# Mutational analysis of a minibinder against a Leuconostoc mobile element protein

Target, a mobile element protein from Leuconostoc: MSKYSNEFKLMVVKEWLSGQNSLPELVKKYAINNDHAIREWRDEYLVTDSIGSKNHKSYSPEFKMTVLNYLETHSHSEAARHFAVFPSTTIGNWLRSYRIFGYQVGTAMG

Starting design, an 80-residue minibinder: SMEFTKGLIAVLKTDIADKEDLMKKLLILLDAYDDYDEDMVQEMWAIVDNNDDVDIIRKELQKLAKKYYKMYKKIAKANQ

The predicted pose of the binder on its target:
Amino acid sequence: MSKYSNEFKLMVVKEWLSGQNSLPELVKKYAINNDHAIREWRDEYLVTDSIGSKNHKSYSPEFKMTVLNYLETHSHSEAARHFAVFPSTTIGNWLRSYRIFGYQVGTAMG
Amino acid sequence: SMEFTKGLIAVLKTDIADKEDLMKKLLILLDAYDDYDEDMVQEMWAIVDNNDDVDIIRKELQKLAKKYYKMYKKIAKANQ
């Protein structure tokens, strides 16, 4: 169970996209820790038409490496949108795992 | 999530040799759970990245886990 329900995240994103409130106003109104979270919820909604759907699916080591290779020329946010991997902290965790466990080219990640 | 937070508390009670060992355990935990809060994970990695002393990291992560555990308990009771 996350700090924010998927329904809450979707409500906040729709309110932002409607133009009713600015991002700083939404952060203050709902006491959200930071505006990066709302931007990421927006990206998920715009890419997948939902929030929370398929966020926790299992990924093959090959897919993870494909995503990490994409980071050589693209940002974490670009990769999240391109591969529909949300939240983007997932990609950050894969990168940390790769760096620590020594998963170089062709090595499976755990 | 409450489950991830309980898992973090359990990890922090194990024997942790150094910072790298702790980081490995955290990554294994993150791979095992699919319901974690991205804000909590960002705060967790900020603590790890800003400290070199594994004992300081452990103590700060314990504070983080207690904070989120209390918050999730409050949210769960409000939804009853």

Every structure and effect described here is predicted, and none rests on measured binding.

Variant 1. L27Y with D34Y is expected to reduce affinity. In the starting design, binder Leu27 on helix 2 lies against target Arg96, Ser97, Ile100 and Phe101, while the binder's loop residue Asp34 meets target His56. The variant cannot be placed reliably, perhaps because a bulky tyrosine crowds one of these sites. Neither mutation is kept.

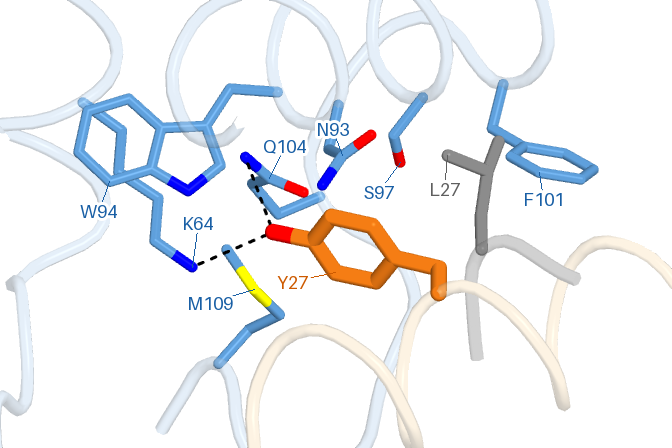
L27Y, with the old side chain in gray, the new one in orange and target residues, including Asn93, Ser97 and Phe101, in blue. Each close-up shows one of several predicted models, with close polar atoms joined by dashes; only those that persist from model to model count as bonds in the text.

Variant 2. With Q42K and M71K, predicted affinity falls. Binder Gln42 on helix 3 originally rests on target Thr89, and Met71 on helix 4 rests on target Lys3. No dependable pose emerges. A lysine at 71 could repel the target's Lys3, although the pairing leaves the cause open. Both mutations are dropped.

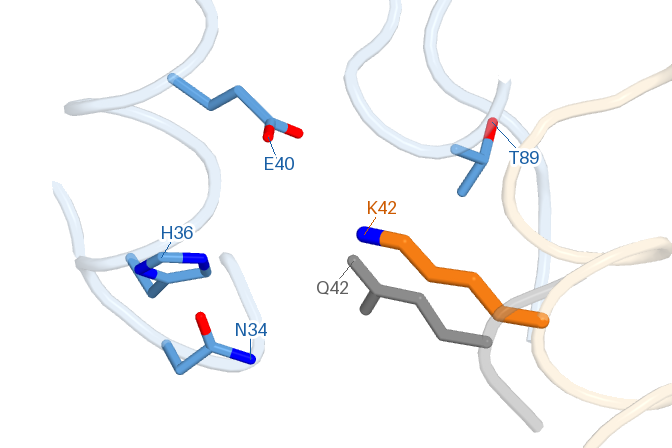
Q42K with target Asn34, His36, Glu40 and Thr89.

Variant 3. The combination of S1H and Y68F is predicted to be deleterious. Binder Ser1 touches target Met1, whereas Tyr68 on helix 4 has no stable partner on the target. The variant's placement is uncertain, and these sparse contacts do not explain why. The starting design remains the working design.

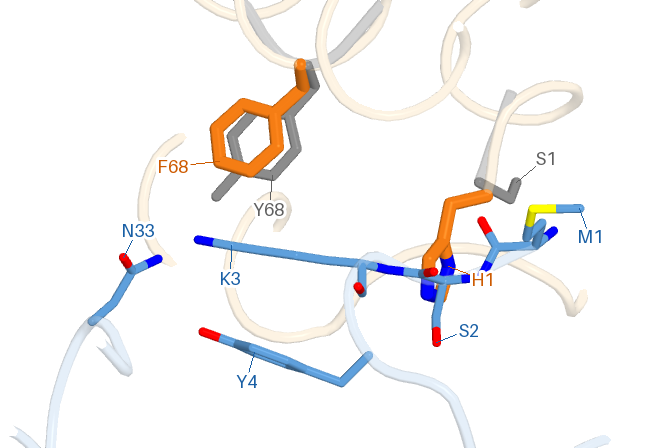
S1H and Y68F laid onto the earlier design's pose, with target Met1, Ser2, Lys3, Tyr4 and Asn33.

Variant 4. For M23I with L30V, predicted affinity is lower. On binder helix 2, Met23 covers target Ile100 and Leu30 only grazes target Asn93. Both replacements are β-branched, which may limit their reach and strain the helix, but there is no reliable pose to confirm this. The pair is discarded.

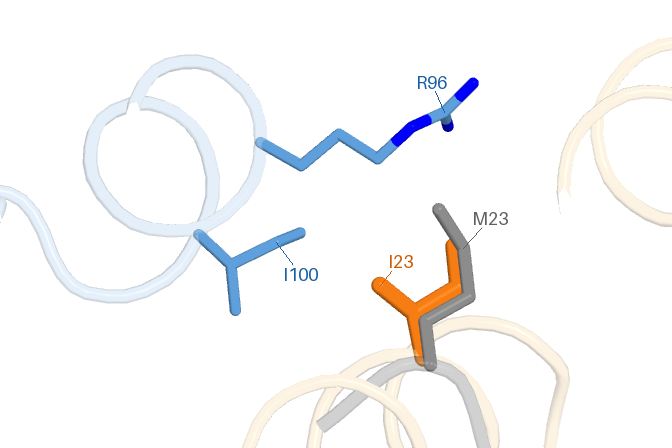
M23I with target Arg96 and Ile100.

Variant 5. D34N and D37K together are expected to reduce affinity sharply. In the binder loop, Asp34 adjoins target His56 and Asp37 hydrogen-bonds to the backbone of target Lys3. The mutations remove two negative charges and add a positive one near that lysine, a plausible reason why no clear binding mode is found. Both aspartates stay.

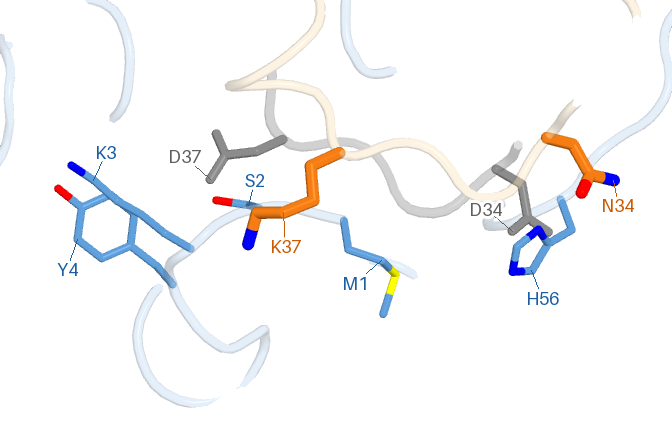
D37K and D34N with target Met1, Ser2, Lys3, Tyr4 and His56.

Variant 6. E38A with Q42R is expected to enhance affinity. Binder Glu38 on helix 3 lies against target Pro87 and Thr89, but close to the like charge of target Glu40. Ala38 keeps the proline contact without that charge. Arg42 preserves the contact Gln42 made with Thr89 and adds a salt bridge to Glu40. Exchanging repulsion for attraction probably explains the gain, and this variant becomes the working design.

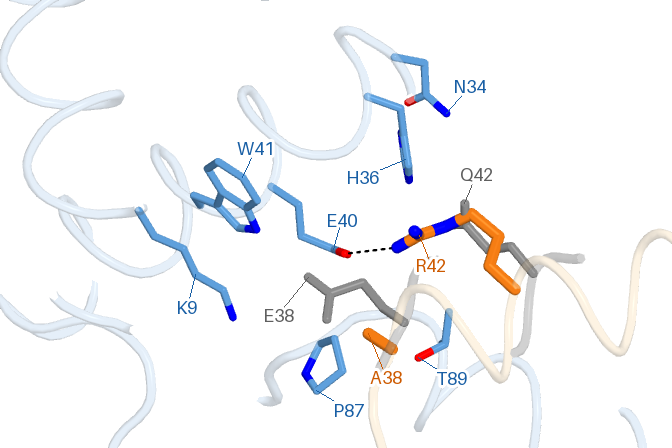
E38A and Q42R with target residues including His36, Glu40, Pro87 and Thr89.

Variant 7. On introducing K24M and M71K, predicted affinity falls steeply. Binder Lys24 on helix 2 lies across target Ile100 and Phe101, presumably using its aliphatic stem, and Met71 contacts target Lys3. The complex is no longer well defined. As in variant 2, a lysine at 71 may be repelled, though losing Lys24 could also matter. The working design is unchanged.

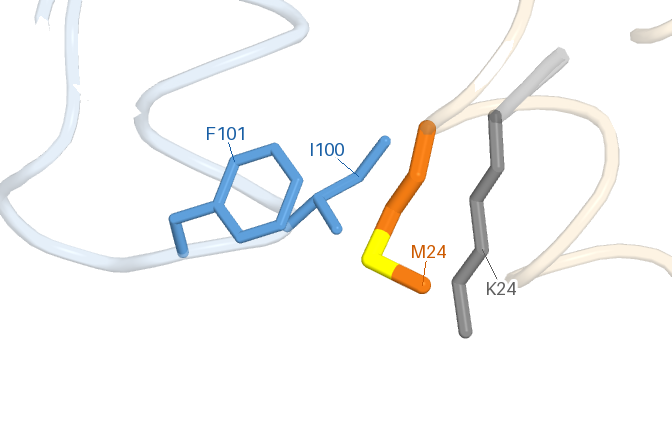
K24M with target Ile100 and Phe101.

Variant 8. D37Y combined with A38H is predicted to be deleterious. The mutations remove the binder aspartate that hydrogen-bonds to the backbone of target Lys3 and enlarge the alanine beside target Pro87. The resulting pose is unreliable, and either the missing carboxylate or the added bulk could be responsible. Neither mutation is retained.

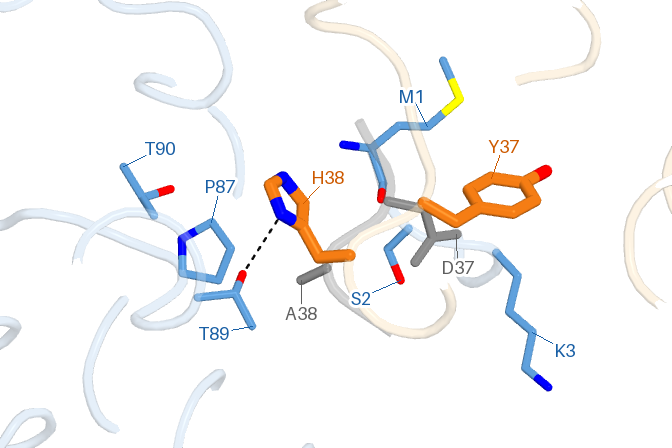
A38H and D37Y with target Met1, Ser2, Lys3, Pro87, Thr89 and Thr90.

Variant 9. G7A with M71F is predicted to be essentially neutral. Binder position 7 on helix 1 makes no lasting target contact as glycine or alanine. Phe71 leans on target Lys3 as Met71 does, suggesting that this site accepts different nonpolar shapes. The working design stays as it is.

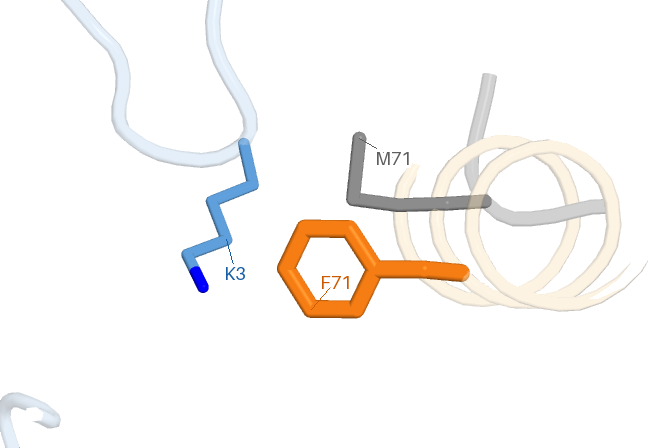
M71F with target Lys3.

Variant 10. With A38L and Y68F, predicted affinity is much lower, and the binder has no trustworthy placement. Binder Ala38 sits against target Pro87, where leucine, like histidine earlier, may fit poorly. Binder Tyr68 lacks a steady target contact, yet Y68F also appears in variant 3 and cannot be ruled out as a cause. Both mutations are set aside.

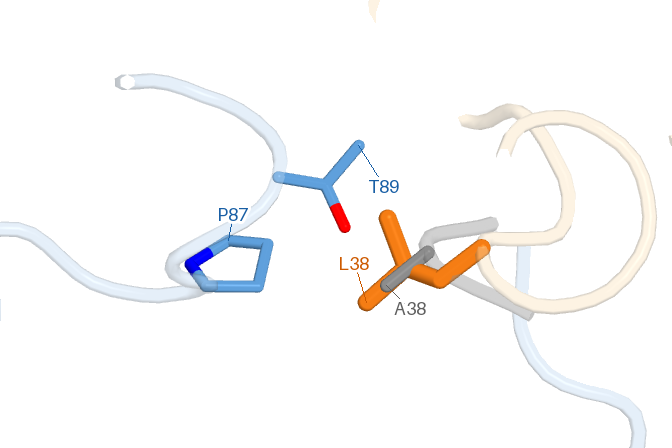
A38L with target Pro87 and Thr89.

Variant 11. D35E with Y68E is predicted to be beneficial. In the binder loop, Asp35 by now only brushes target Met1, and Glu35 has no persistent partner. Glu68 makes marginal contact with target Lys3, where Tyr68 had no steady contact. Negative charge near that lysine may help, but such faint contacts explain little. Both mutations enter the working design.

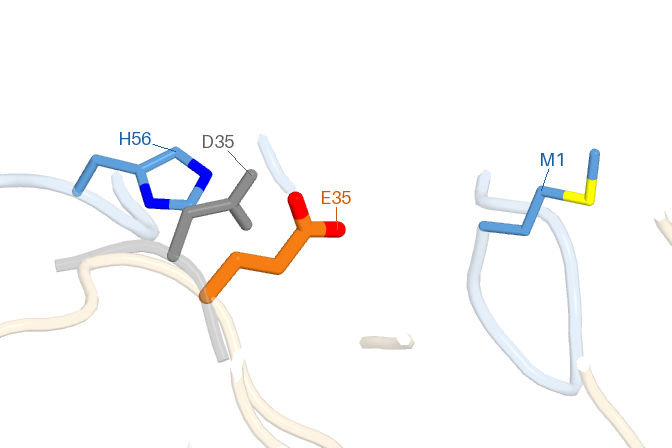
D35E with target Met1 and His56.

Variant 12. K24L and W45Q are expected to reduce affinity substantially. Binder Trp45 on helix 3 hydrogen-bonds to target Asn93 and lies against Arg96, and glutamine cannot supply its broad aromatic face. Binder Lys24, which covers target Ile100 and Phe101, is again exchanged for a nonpolar residue. Either loss may account for the poorly determined pose, and the pair is not adopted.

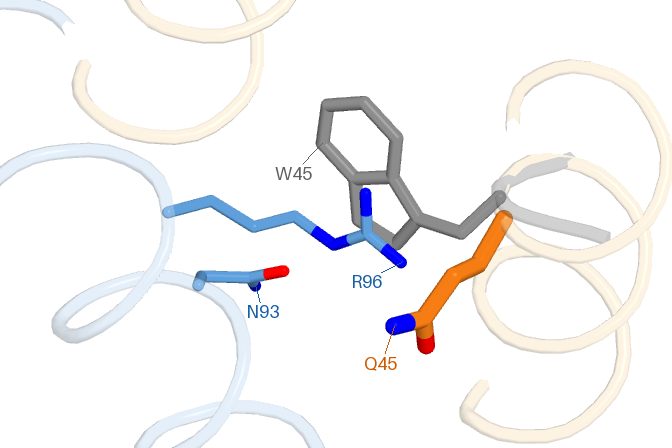
W45Q laid onto the earlier design's pose, with target Asn93 and Arg96.

Variant 13. With D15E and M71V, predicted affinity rises. Binder loop position 15 has no stable target contact before or after, and Val71 takes over the contact of Met71 with target Lys3. Elsewhere, binder Glu35 gains a hydrogen bond to target Ser2, and binder Tyr72 now meets Lys3. The smaller valine may let the target's N-terminus settle closer, although its effect is not isolated. This variant becomes the working design.

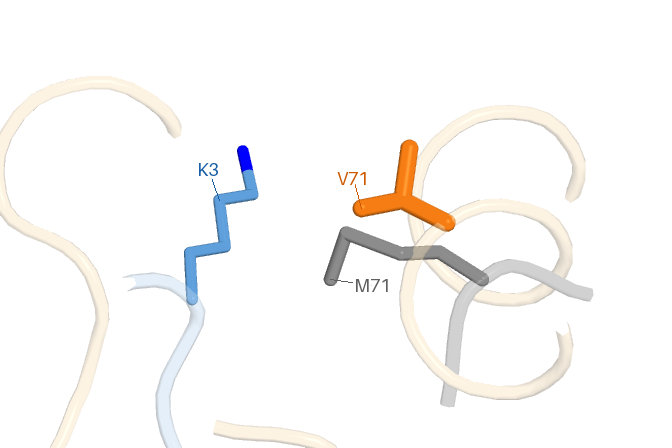
M71V with target Lys3.

Variant 14. For Y36F with E68F, predicted affinity is lower. In the working design, the binder's loop residue Tyr36 hydrogen-bonds to target Thr90 and Asn93, and binder Glu68 now forms a salt bridge with target Lys3. Phe36 lacks the hydroxyl and simply rests against target Pro87, Thr89 and Thr90, while Phe68 holds no steady contact.

Binder Ser1 gains a contact with target Met1, but hydrogen bonds from binder Met2 and Glu3 to Met1, and from Glu35 to target Ser2, disappear. These polar losses probably outweigh the new packing. Tyr36 and Glu68 are kept.

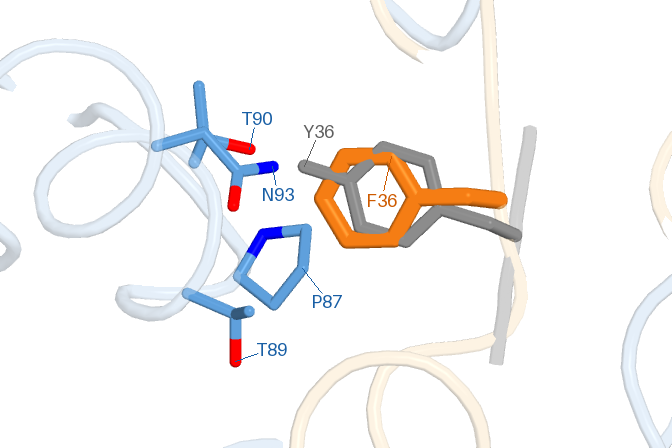
Y36F with target Pro87, Thr89, Thr90 and Asn93.

Variant 15. M23F with I75Q is predicted to be strongly deleterious. Binder Met23 contacts target Ile100, and Ile75 on helix 4 contacts target Met1 and Lys3. No convincing pose is obtained. A rigid ring, like the earlier isoleucine, may fit position 23 less well than flexible methionine, and glutamine makes position 75 polar. Neither mutation is carried forward.

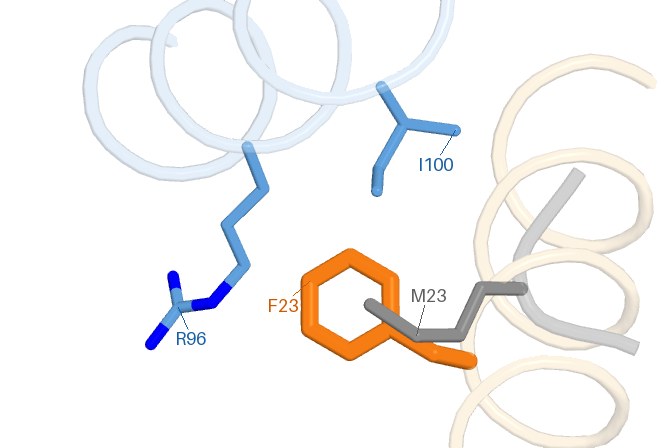
M23F with target Arg96 and Ile100.

Variant 16. V11A with E20L is expected to enhance affinity. Binder position 11 on helix 1 makes no steady target contact in either form. On helix 2, Glu20 also has none, but Leu20 reaches target Ile100 alongside binder Met23 and Lys24. This added hydrophobic contact is the likelier source of the gain, and both mutations are kept.

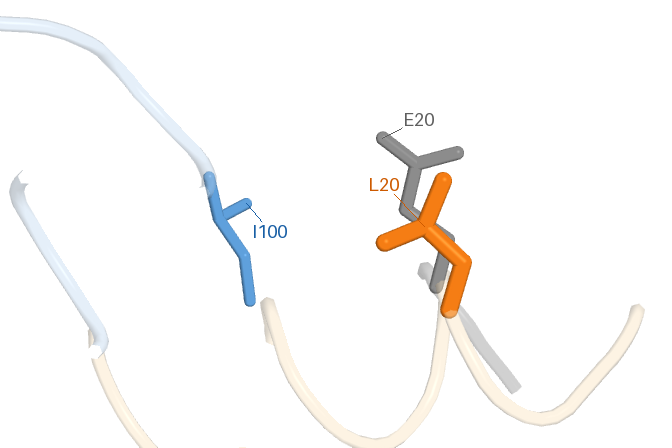
E20L with target Ile100.

Variant 16 is the best design overall, with a confidently modelled interface and much higher predicted affinity than the start. It carries V11A, D15E, E20L, D35E, E38A, Q42R, Y68E and M71V.

Final design: SMEFTKGLIAALKTEIADKLDLMKKLLILLDAYDEYDADMVREMWAIVDNNDDVDIIRKELQKLAKKEYKVYKKIAKANQ

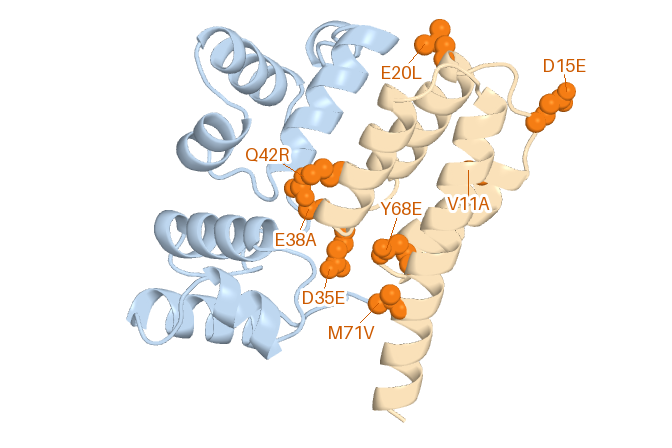
The final complex, with the target in pale blue, the binder in pale orange and side chains that differ from the start as orange spheres.

Because every variant carries two mutations, preferences at single positions are inferences. Around target Ile100 and Phe101, the predictions favor aliphatic packing from binder Leu20, Met23, Leu27 and the stem of Lys24. Nearby, binder Trp45 and Asp49 engage target Arg96 through packing and a salt bridge, while Trp45 and the Tyr36 hydroxyl supply hydrogen bonds to target Asn93 and, for Tyr36, Thr90. Near target Glu40 and Pro87, they favor arginine at binder position 42 and a small, uncharged residue at 38, and binder Asp34 is retained beside target His56.

At the target's N-terminus, the predictions favor acidic binder residues, with Asp37 and Glu68 pairing with Lys3 and Glu35 hydrogen-bonding to Ser2. Binder Val71, Tyr72, Ile75 and Ala76 provide the surrounding packing, and Met2 and Glu3 hydrogen-bond to the backbone of target Met1. The predictions argue against placing like charges beside target Lys3 or Glu40, adding bulk at binder positions 27 and 38, replacing Met23 or Lys24 with the other nonpolar residues tried, and giving up the hydrogen-bonding aromatics Tyr36 and Trp45.